# Learning What the Alicyclobacillus ScpB Surface Favors in a Two-Helix Minibinder

The target is segregation and condensation protein B (ScpB) from Alicyclobacillus.

Target sequence: MELVAALEAVLFAAGSEGMSTREIAQVLDVSEGQARDLCHLLAAHLEERGSGLTLLHTGDTWQLVTRPEFAPYFRRMADQPARSSLSQAALEVLAIISYKQPITRAEIEEIRGVQSDRALATLIHRGLVQEVGRQDGPGRPILYGTTMEFLRQFGLRSLDELPPLPDFAGKEGRPDLFAMSADLARD

Starting minibinder: MSKEDEDLERLFERLFELFLAIFRAFIRADNRKGKKGEEEREEEEKYTRGFVSWARAFAKKAAKRRKR

Structure prediction before any mutation:
Amino acid sequence: MELVAALEAVLFAAGSEGMSTREIAQVLDVSEGQARDLCHLLAAHLEERGSGLTLLHTGDTWQLVTRPEFAPYFRRMADQPARSSLSQAALEVLAIISYKQPITRAEIEEIRGVQSDRALATLIHRGLVQEVGRQDGPGRPILYGTTMEFLRQFGLRSLDELPPLPDFAGKEGRPDLFAMSADLARD
Amino acid sequence: MSKEDEDLERLFERLFELFLAIFRAFIRADNRKGKKGEEEREEEEKYTRGFVSWARAFAKKAAKRRKR
Repeated sequence: MELVAALEAVLFAAGSEGMSTREIAQVLDVSEGQARDLCHLLAAHLEERGSGLTLLHTGDTWQLVTRPEFAPYFRRMADQPARSSLSQAALEVLAIISYKQPITRAEIEEIRGVQSDRALATLIHRGLVQEVGRQDGPGRPILYGTTMEFLRQFGLRSLDELPPLPDFAGKEGRPDLFAMSADLARD
Repeated sequence: MSKEDEDLERLFERLFELFLAIFRAFIRADNRKGKKGEEEREEEEKYTRGFVSWARAFAKKAAKRRKR
């Protein structure tokens, strides 16, 4: 069916952000009920032909994802040196966004003391950071936040699992990360 | 080294890099360039070791959760 193929194409293009049922309906010019039916039909079609992909429906979001049984192949891909990690600059920007979102580029640069436009572009391209709004005021600068892909790549269920930042200025003392690690299973 | 150990190591490395970036972005910058006493320096080193310990424990737990 042409609509099922169109759905597959737009979900592929949407990548790790996926699409809501409403967005699918608008893009394909169908009702939300029809969009849901098409998603189930696509999932069945992928399974029937033994595709390496399947549909994941999380909350109101539909995503094309790889089947879990192929994880060993993706681990091998991750082991290849040429498909390397983020730079230190990109990791610093990601860390700032993870704790201070929603945040503008100017605010990120104020914390880092250096320009961050290239690092930010890399994070957006990798699907780890997204536009989440615009700040009121002159220029209406973009506000950035992390994505679901960020949580998935770092094994986080939510942003609340990030370690607490110590309050050096407040002098309430630093969090006891050794005690927190002891509460988790030992290695 | 088993494959499960290798997957855990990669997640740990990714988390460790992120947590070092957190330290650089917030903790070192918050300390400013003014000279810190040796006591404050020792507390920063203790906190850094805590980050490593926490990241290792968390990565092991997260790897187990991947499959349930």

Every structure and every binding outcome below comes from computer prediction, not from an experiment.

## F19M + R24E

Phe19 and Arg24 both sit on the binder's helix 1. The starting design is the first running best, and the model cannot place it reliably on the target, so what either residue touches is unknown. Does F19M + R24E confer improved recognition of the target?

No, recognition is predicted to worsen, and the running best stays as it is. Met19 and Glu24 have no dependable placement either, so no contact explains the result. The pair trades an aromatic ring for a flexible chain and reverses a charge, and the two effects cannot be separated.

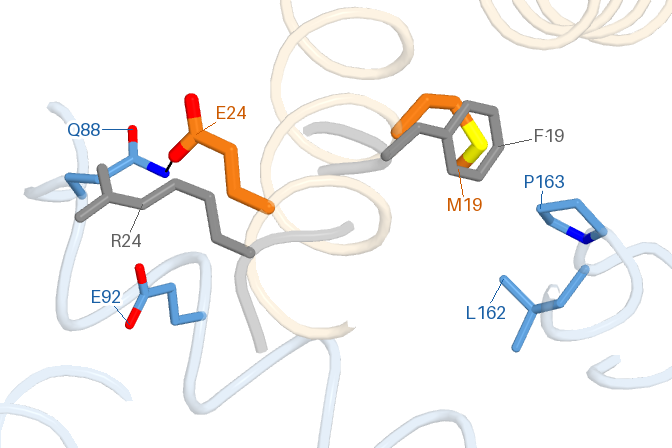
Close-up of F19M and R24E with the target's Gln88, Glu92, Leu162 and Pro163; the old side chains are gray, the new ones orange and the target's residues blue. Throughout, dashed lines are the polar contacts of just the one model drawn; the text follows the consensus of the predictions, so the two can differ.

## E43D

Glu43 is on the binder's helix 2, and its partners in the running best are still undefined. Is the E43D variant a stronger or weaker binder than the running best?

Weaker, by prediction, so Glu43 stays. Asp43 keeps the negative charge on a shorter side chain, which suggests that reach may matter here. With no trustworthy pose before or after, that is only a tentative reading.

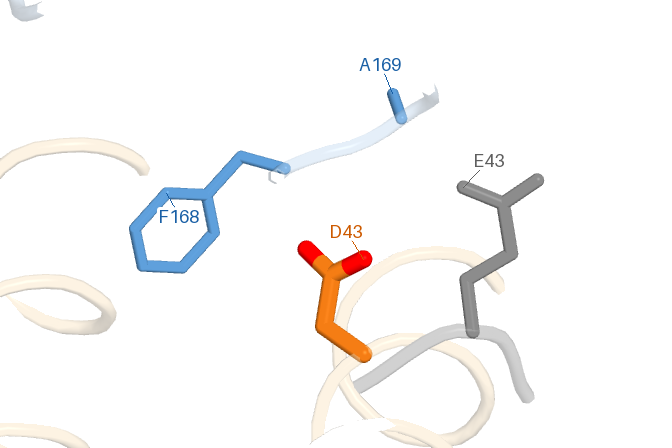
Close-up of E43D, with the old binder laid onto the new pose, near the target's Phe168 and Ala169.

## R24Y + D30M

Both residues lie on helix 1, Asp30 toward its end, and neither has a known contact. Would swapping the running best for the R24Y + D30M variant improve our hit against the target?

No, the model expects a setback, and neither mutation is kept. Tyr24 and Met30 replace two charged side chains with less polar ones, but their positions on the target remain unresolved. The contacts therefore offer no explanation.

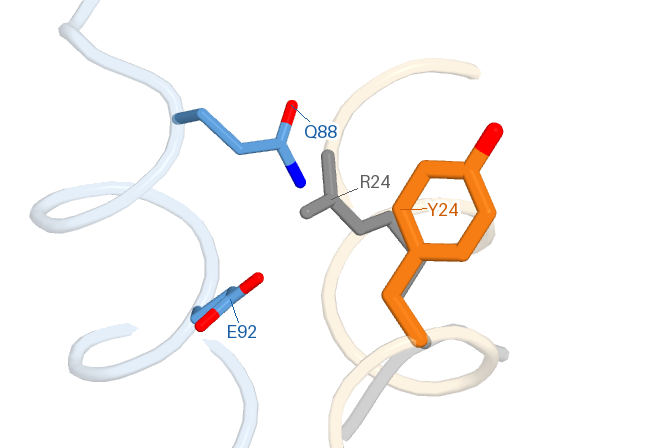
Close-up of R24Y with the target's Gln88 and Glu92.

## L15Y + A62Q

Leu15 is on helix 1 and Ala62 on helix 2; the running best still lacks a reliable pose to show what they touch. Is binding to the target preserved, improved, or reduced following L15Y + A62Q?

Reduced, according to the prediction, and the running best is unchanged. Tyr15 and Gln62 are both larger and more polar than the residues they replace, which may suit these positions poorly. Nothing in the contacts confirms it, and the blame cannot be divided.

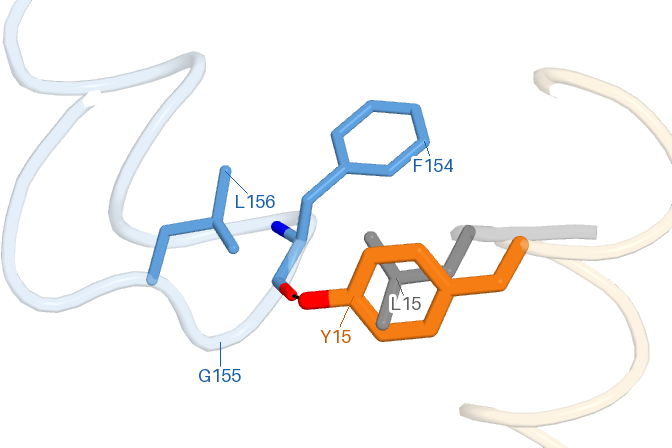
Close-up of L15Y with the target's Phe154, Gly155 and Leu156.

## I22A + A29Y

Ile22 and Ala29 are both on helix 1, two turns apart, with no established partners in the running best. Good or bad for binding: I22A + A29Y?

Good, the model predicts, and both mutations carry forward. A usable pose now appears. Ala22 rests against the target's Ala95 and Tyr99, while Tyr29 hydrogen-bonds to Glu110 and lies against Glu110, Ile111 and Ala169. A small residue at 22 and an aromatic one with a hydroxyl at 29 plausibly suit these neighbors, though the pair was only tested together.

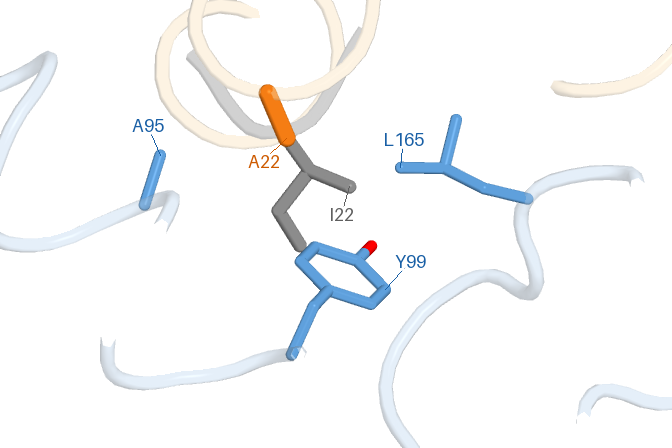
Close-up of I22A with the target's Ala95, Tyr99 and Leu165.

## E13R + A62V

Glu13, on helix 1, and Ala62, on helix 2, make no lasting contact with the target in the running best. Does E13R + A62V confer improved recognition of the target?

Yes, recognition is predicted to improve, and both mutations are kept. Yet Arg13 and Val62 show no lasting target contact either. The contacts do not account for the gain, and the two mutations cannot be told apart.

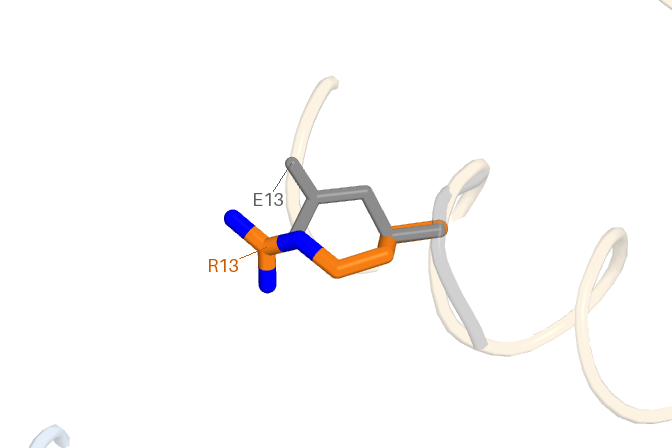
Close-up of E13R, where no target residue is close enough to be drawn.

## F19L + E43T

In the running best, Phe19 on helix 1 packs against the target's Pro163 and Leu165, while Glu43 on helix 2 has no steady partner. Is the F19L + E43T variant a stronger or weaker binder than the running best?

Much weaker, by prediction, so Phe19 and Glu43 both remain. Leu19 now meets Tyr99 and Pro163, and Thr43 sits against Arg174, but the whole binder shifts. Tyr29 loses its hydrogen bond to Glu110, Phe51 leaves Pro163 and Trp54 leaves Leu162. Giving up a negative charge near Arg174 may contribute, but this pair cannot prove it.

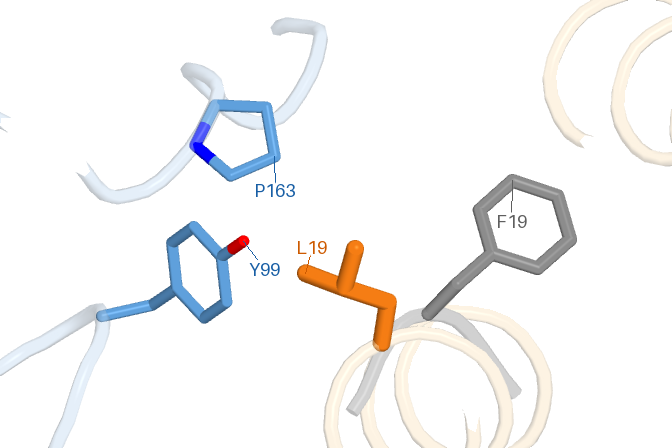
Close-up of F19L, with the old binder laid onto the new pose, near the target's Tyr99 and Pro163.

## F19L + V52K

Phe19 still packs against the target's Pro163 and Leu165; Val52, on helix 2, has no steady target contact. Would swapping the running best for the F19L + V52K variant improve our hit against the target?

Yes, an improvement is predicted, and both mutations carry forward. Leu19 touches Tyr99 and Pro163, while Lys52 stays free of the target. Phe23 gains Pro166, and Phe51 trades Pro163 for Leu165 and Leu177; Phe26 and Asp30 let go of Phe168. Leucine evidently still offers a greasy surface at 19, although the share owed to V52K is unknown.

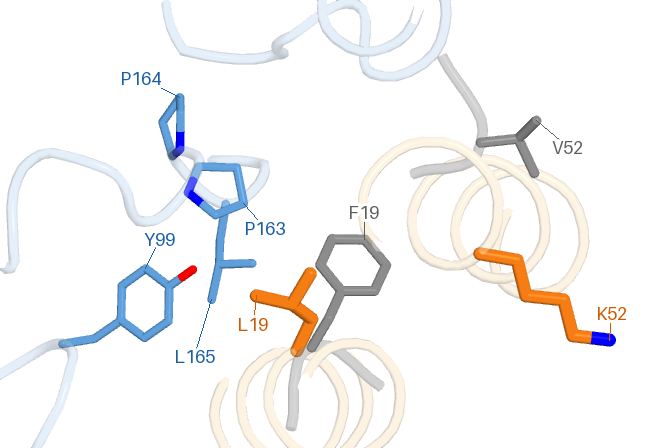
Close-up of F19L and V52K with the target's Tyr99, Pro163, Pro164 and Leu165.

## L18I + R49Y

Leu18, on helix 1, nestles among the target's Leu94, Ala95, Phe150 and Phe154. Arg49, on helix 2, only grazes Phe178. Is binding to the target preserved, improved, or reduced following L18I + R49Y?

Sharply reduced, the model predicts, and neither mutation is kept. Ile18 holds Leu94, Ala95 and Phe154 but loses Phe150, and Tyr49 finds no steady partner. Elsewhere, Phe26 leaves Tyr99, Tyr47 leaves Phe168 and Tyr29 drops its hydrogen bond to Glu110. Isoleucine is as greasy as leucine but shaped differently, so fit may be the issue at 18; R49Y could also share the blame.

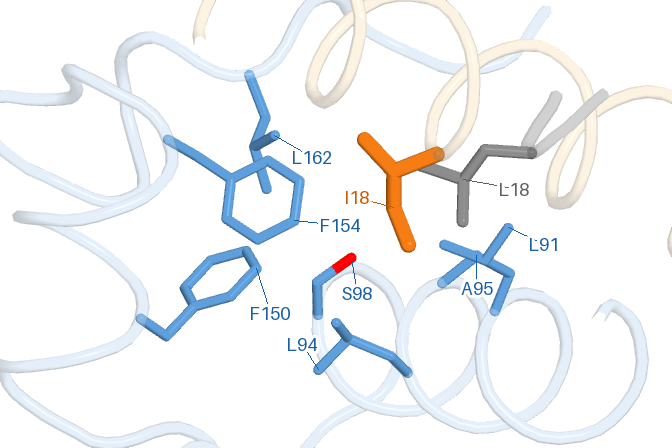
Close-up of L18I with the target's Leu91, Leu94, Ala95, Ser98, Phe150, Phe154 and Leu162.

## F23Q + E40M

Phe23, on helix 1, packs against the target's Pro166 and Phe168, and Glu40, on helix 2, lightly brushes Phe168. Good or bad for binding: F23Q + E40M?

Bad, and by a large margin in the prediction; the running best stands. Neither Gln23 nor Met40 keeps a steady contact, and the pose moves. Phe51 swaps Leu165 for Pro163 and Met180, Leu15 gains Leu156, Leu19 loses Tyr99, and Tyr29 loses its hydrogen bond to Glu110. Polar glutamine is probably a poor stand-in for an aromatic ring beside proline and phenylalanine, though E40M is not ruled out as a cause.

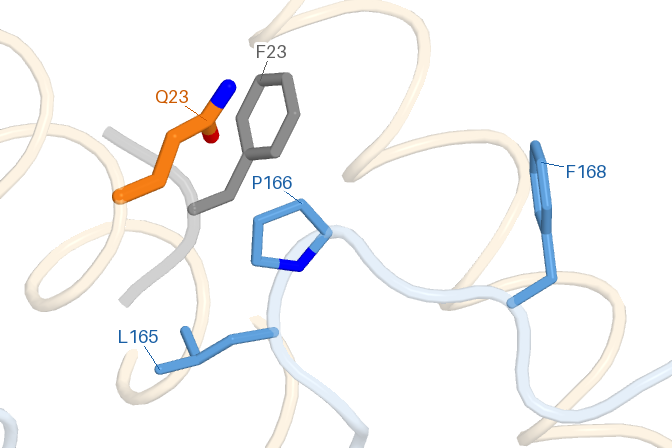
Close-up of F23Q with the target's Leu165, Pro166 and Phe168.

## L18I + F58L

Leu18 touches the target's Leu94, Ala95, Phe150 and Phe154. Phe58, on helix 2, packs against Gly155, Leu156, Glu161 and Leu184. Does L18I + F58L confer improved recognition of the target?

No, recognition is predicted to worsen severely, and both original residues stay. The model can no longer place the binder dependably, so the new contacts are unknown. Leu58 is smaller than phenylalanine and has no ring, which may leave its neighbors less well covered, but either mutation could be responsible.

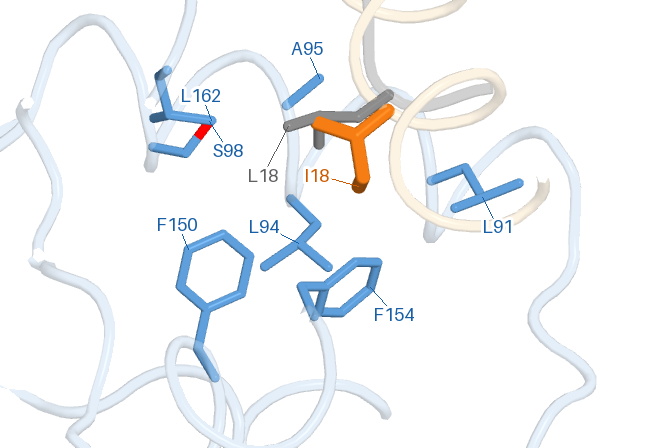
Close-up of L18I with the target's Leu91, Leu94, Ala95, Ser98, Phe150, Phe154 and Leu162.

## E17N

Glu17, on helix 1, has only a glancing contact with the target's Leu91. Is the E17N variant a stronger or weaker binder than the running best?

Stronger, by prediction, and Asn17 is carried forward. Its contact with Leu91 is just as slight as before, so the contacts do not explain the gain. Removing a charge beside a greasy leucine is one possible reason.

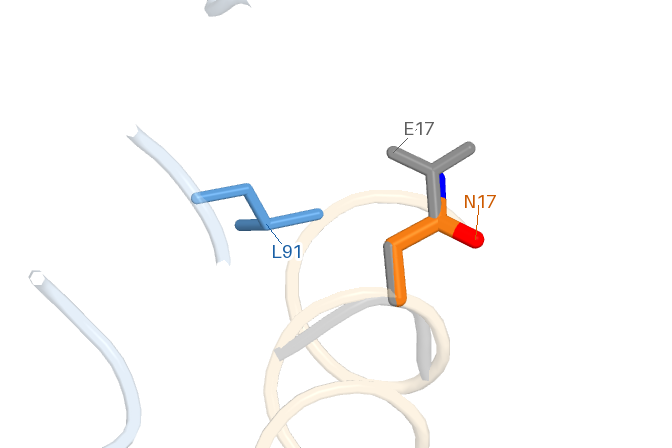
Close-up of E17N with the target's Leu91.

## I27W

Ile27, on helix 1, packs against the target's Phe168. Would swapping the running best for the I27W variant improve our hit against the target?

No, a large setback is predicted, and Ile27 stays. Trp27 still meets Phe168, but the surroundings rearrange: Leu19 loses Tyr99, Ala22 loses Ala95 and Tyr47 loses Pro166. Leu11 gains Gly155, Leu18 gains Leu91 and Asp30 gains Phe168, without making up the difference. Tryptophan is probably too bulky for this spot.

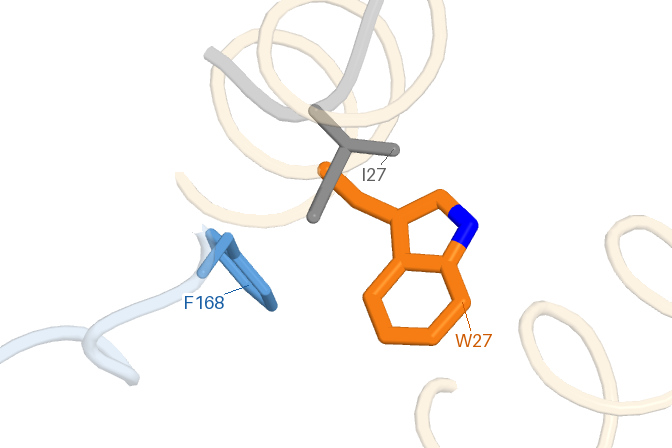
Close-up of I27W with the target's Phe168.

## A25V + I27V

Ala25 and Ile27 are near neighbors on helix 1. Ala25 lies against the target's Glu92 and Ile96, and Ile27 against Phe168. Is binding to the target preserved, improved, or reduced following A25V + I27V?

Reduced, the model predicts, so neither valine is kept. Both hold the same partners as the residues they replace. Around them, Leu19 leaves Tyr99, Ala22 leaves Ala95, Leu15 exchanges Phe154 for Leu156, and Leu11 gains Gly155. Asp30 also ends up near the target's Asp167, and two like charges in proximity are likely unfavorable. The two valines' effects remain entangled.

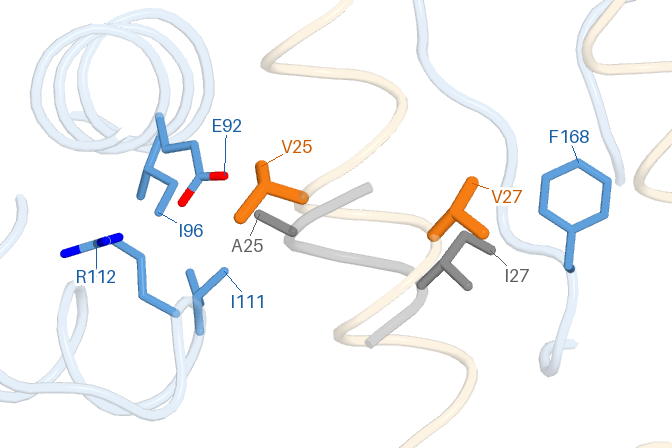
Close-up of A25V and I27V with the target's Glu92, Ile96, Ile111, Arg112 and Phe168.

## A25V + E43T

Ala25 touches the target's Glu92 and Ile96, while Glu43, on helix 2, now forms a salt bridge with Arg174. Good or bad for binding: A25V + E43T?

Bad, with a large predicted loss, and both original residues remain. Val25 keeps Ile96 but exchanges Glu92 for Arg112, and Thr43 merely skims Arg174. Ala22 also loses Ala95, while Tyr47 gains Leu177 and Lys61 packs against Asp187. The missing salt bridge is a likely factor, since threonine has no charge, but A25V may add to the damage.

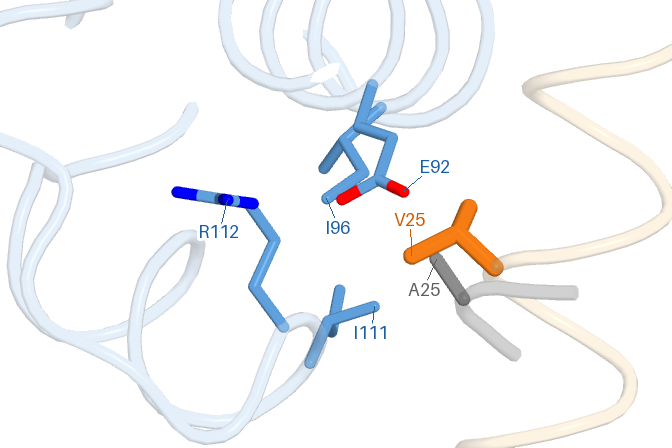
Close-up of A25V with the target's Glu92, Ile96, Ile111 and Arg112.

## I27V + K35E

Ile27 packs against the target's Phe168, and Lys35, in the loop between the helices, has no steady target contact. Does I27V + K35E confer improved recognition of the target?

No, recognition is predicted to worsen, and the running best is unchanged. Val27 still reaches Phe168 and Glu35 touches nothing steadily, but Phe26 loses Tyr99. Valine's smaller side chain may fill the space at 27 less well; the charge reversal at 35 is an equally open possibility.

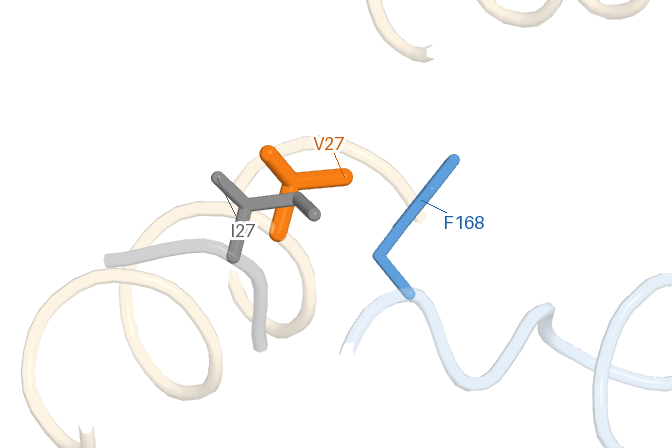
Close-up of I27V with the target's Phe168.

## R14L + V62Q

Arg14, on helix 1, packs against the target's Phe154 and its side chain hydrogen-bonds to the backbone of Gln153. Val62, on helix 2, now packs against Gly155. Is the R14L + V62Q variant a stronger or weaker binder than the running best?

Weaker, by prediction, so Arg14 and Val62 stay. Leu14 keeps Phe154 but cannot make the side-chain hydrogen bond. Gln62 gains one to the backbone of Gly155, while Arg65 loses its own to that same backbone. The polar exchange seems to bring no net benefit, and the two mutations cannot be judged separately.

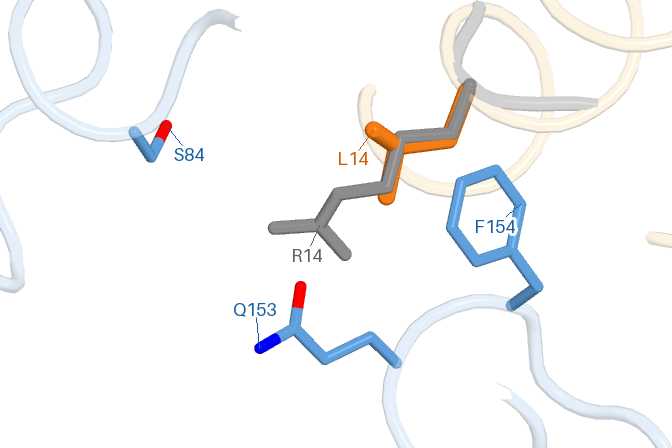
Close-up of R14L with the target's Ser84, Gln153 and Phe154.

## E43T

Here Glu43, salt-bridged to the target's Arg174, is changed alone. Would swapping the running best for the E43T variant improve our hit against the target?

No, a large setback is predicted, and Glu43 is retained. Thr43 has no steady contact and the pose shifts: Leu19 loses Tyr99, Ala22 loses Ala95 and Tyr47 loses Pro166, with only Leu11 gaining Gly155. Losing the negative charge opposite Arg174 is the likely reason, and this time no second mutation clouds the result.

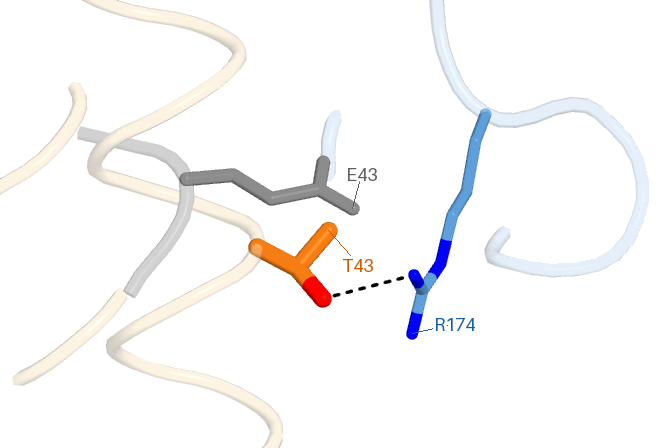
Close-up of E43T, with the old binder laid onto the new pose, near the target's Arg174.

## The overall best design

The best design is the starting sequence plus I22A, A29Y, E13R, A62V, F19L, V52K and E17N. It is predicted to be a far better binder than the start, with a confidently modelled interface.

Final design: MSKEDEDLERLFRRLFNLLLAAFRAFIRYDNRKGKKGEEEREEEEKYTRGFKSWARAFAKKVAKRRKR

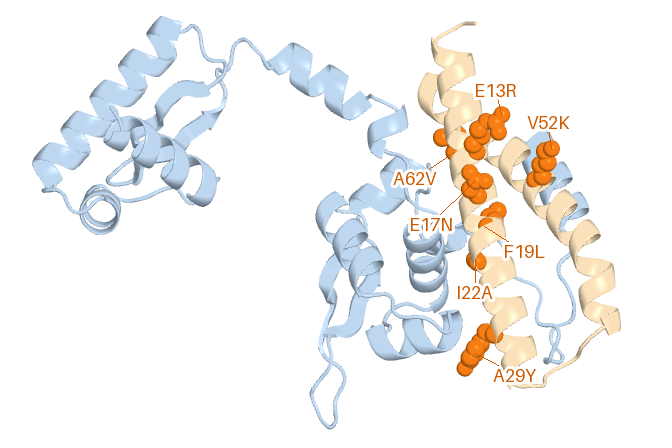
The whole final complex, with the target in pale blue, the binder in pale orange and the side chains that differ from the start as orange spheres.

## What this target wants from a binder

The predictions favor a greasy face on helix 1. Leu11, Leu15 and Leu18 gather around the target's Phe154, with Leu18 also reaching Leu94, Ala95 and Phe150. Both designs with isoleucine at 18 fare far worse, though each carries a second mutation. Leu19 suits Tyr99 and Pro163. Small residues, Ala21, Ala22 and Ala25, fit close to Leu91, Ala95, Tyr99 and Ile96; valine at 25 appears only in losing pairs.

Aromatic side chains suit the target's proline- and leucine-rich stretch: Phe23 and Tyr47 at Pro166 and Phe168, Phe26 at Tyr99 and Leu165, Phe51 at Leu165 and Leu177, Trp54 at Pro163, and Phe58 at Leu156 and Leu184. More bulk is not always better: at 27, isoleucine is favored over tryptophan, and probably over valine.

Charge belongs where it has a partner. Glu43, with Glu40, faces Arg174, and losing Glu43 alone is costly. Lys33 pairs with Glu110, Lys61 with Asp187 and Arg65 with Glu161. Arg14, Arg32, Arg65 and Arg66 have side chains that hydrogen-bond to the target's backbone.

The predictions advise against removing the acid at 43, placing a polar residue at 23 or oversizing 27. The gains that came with E13R, V52K and E17N are not explained by contacts, so they are weaker guides for a new design.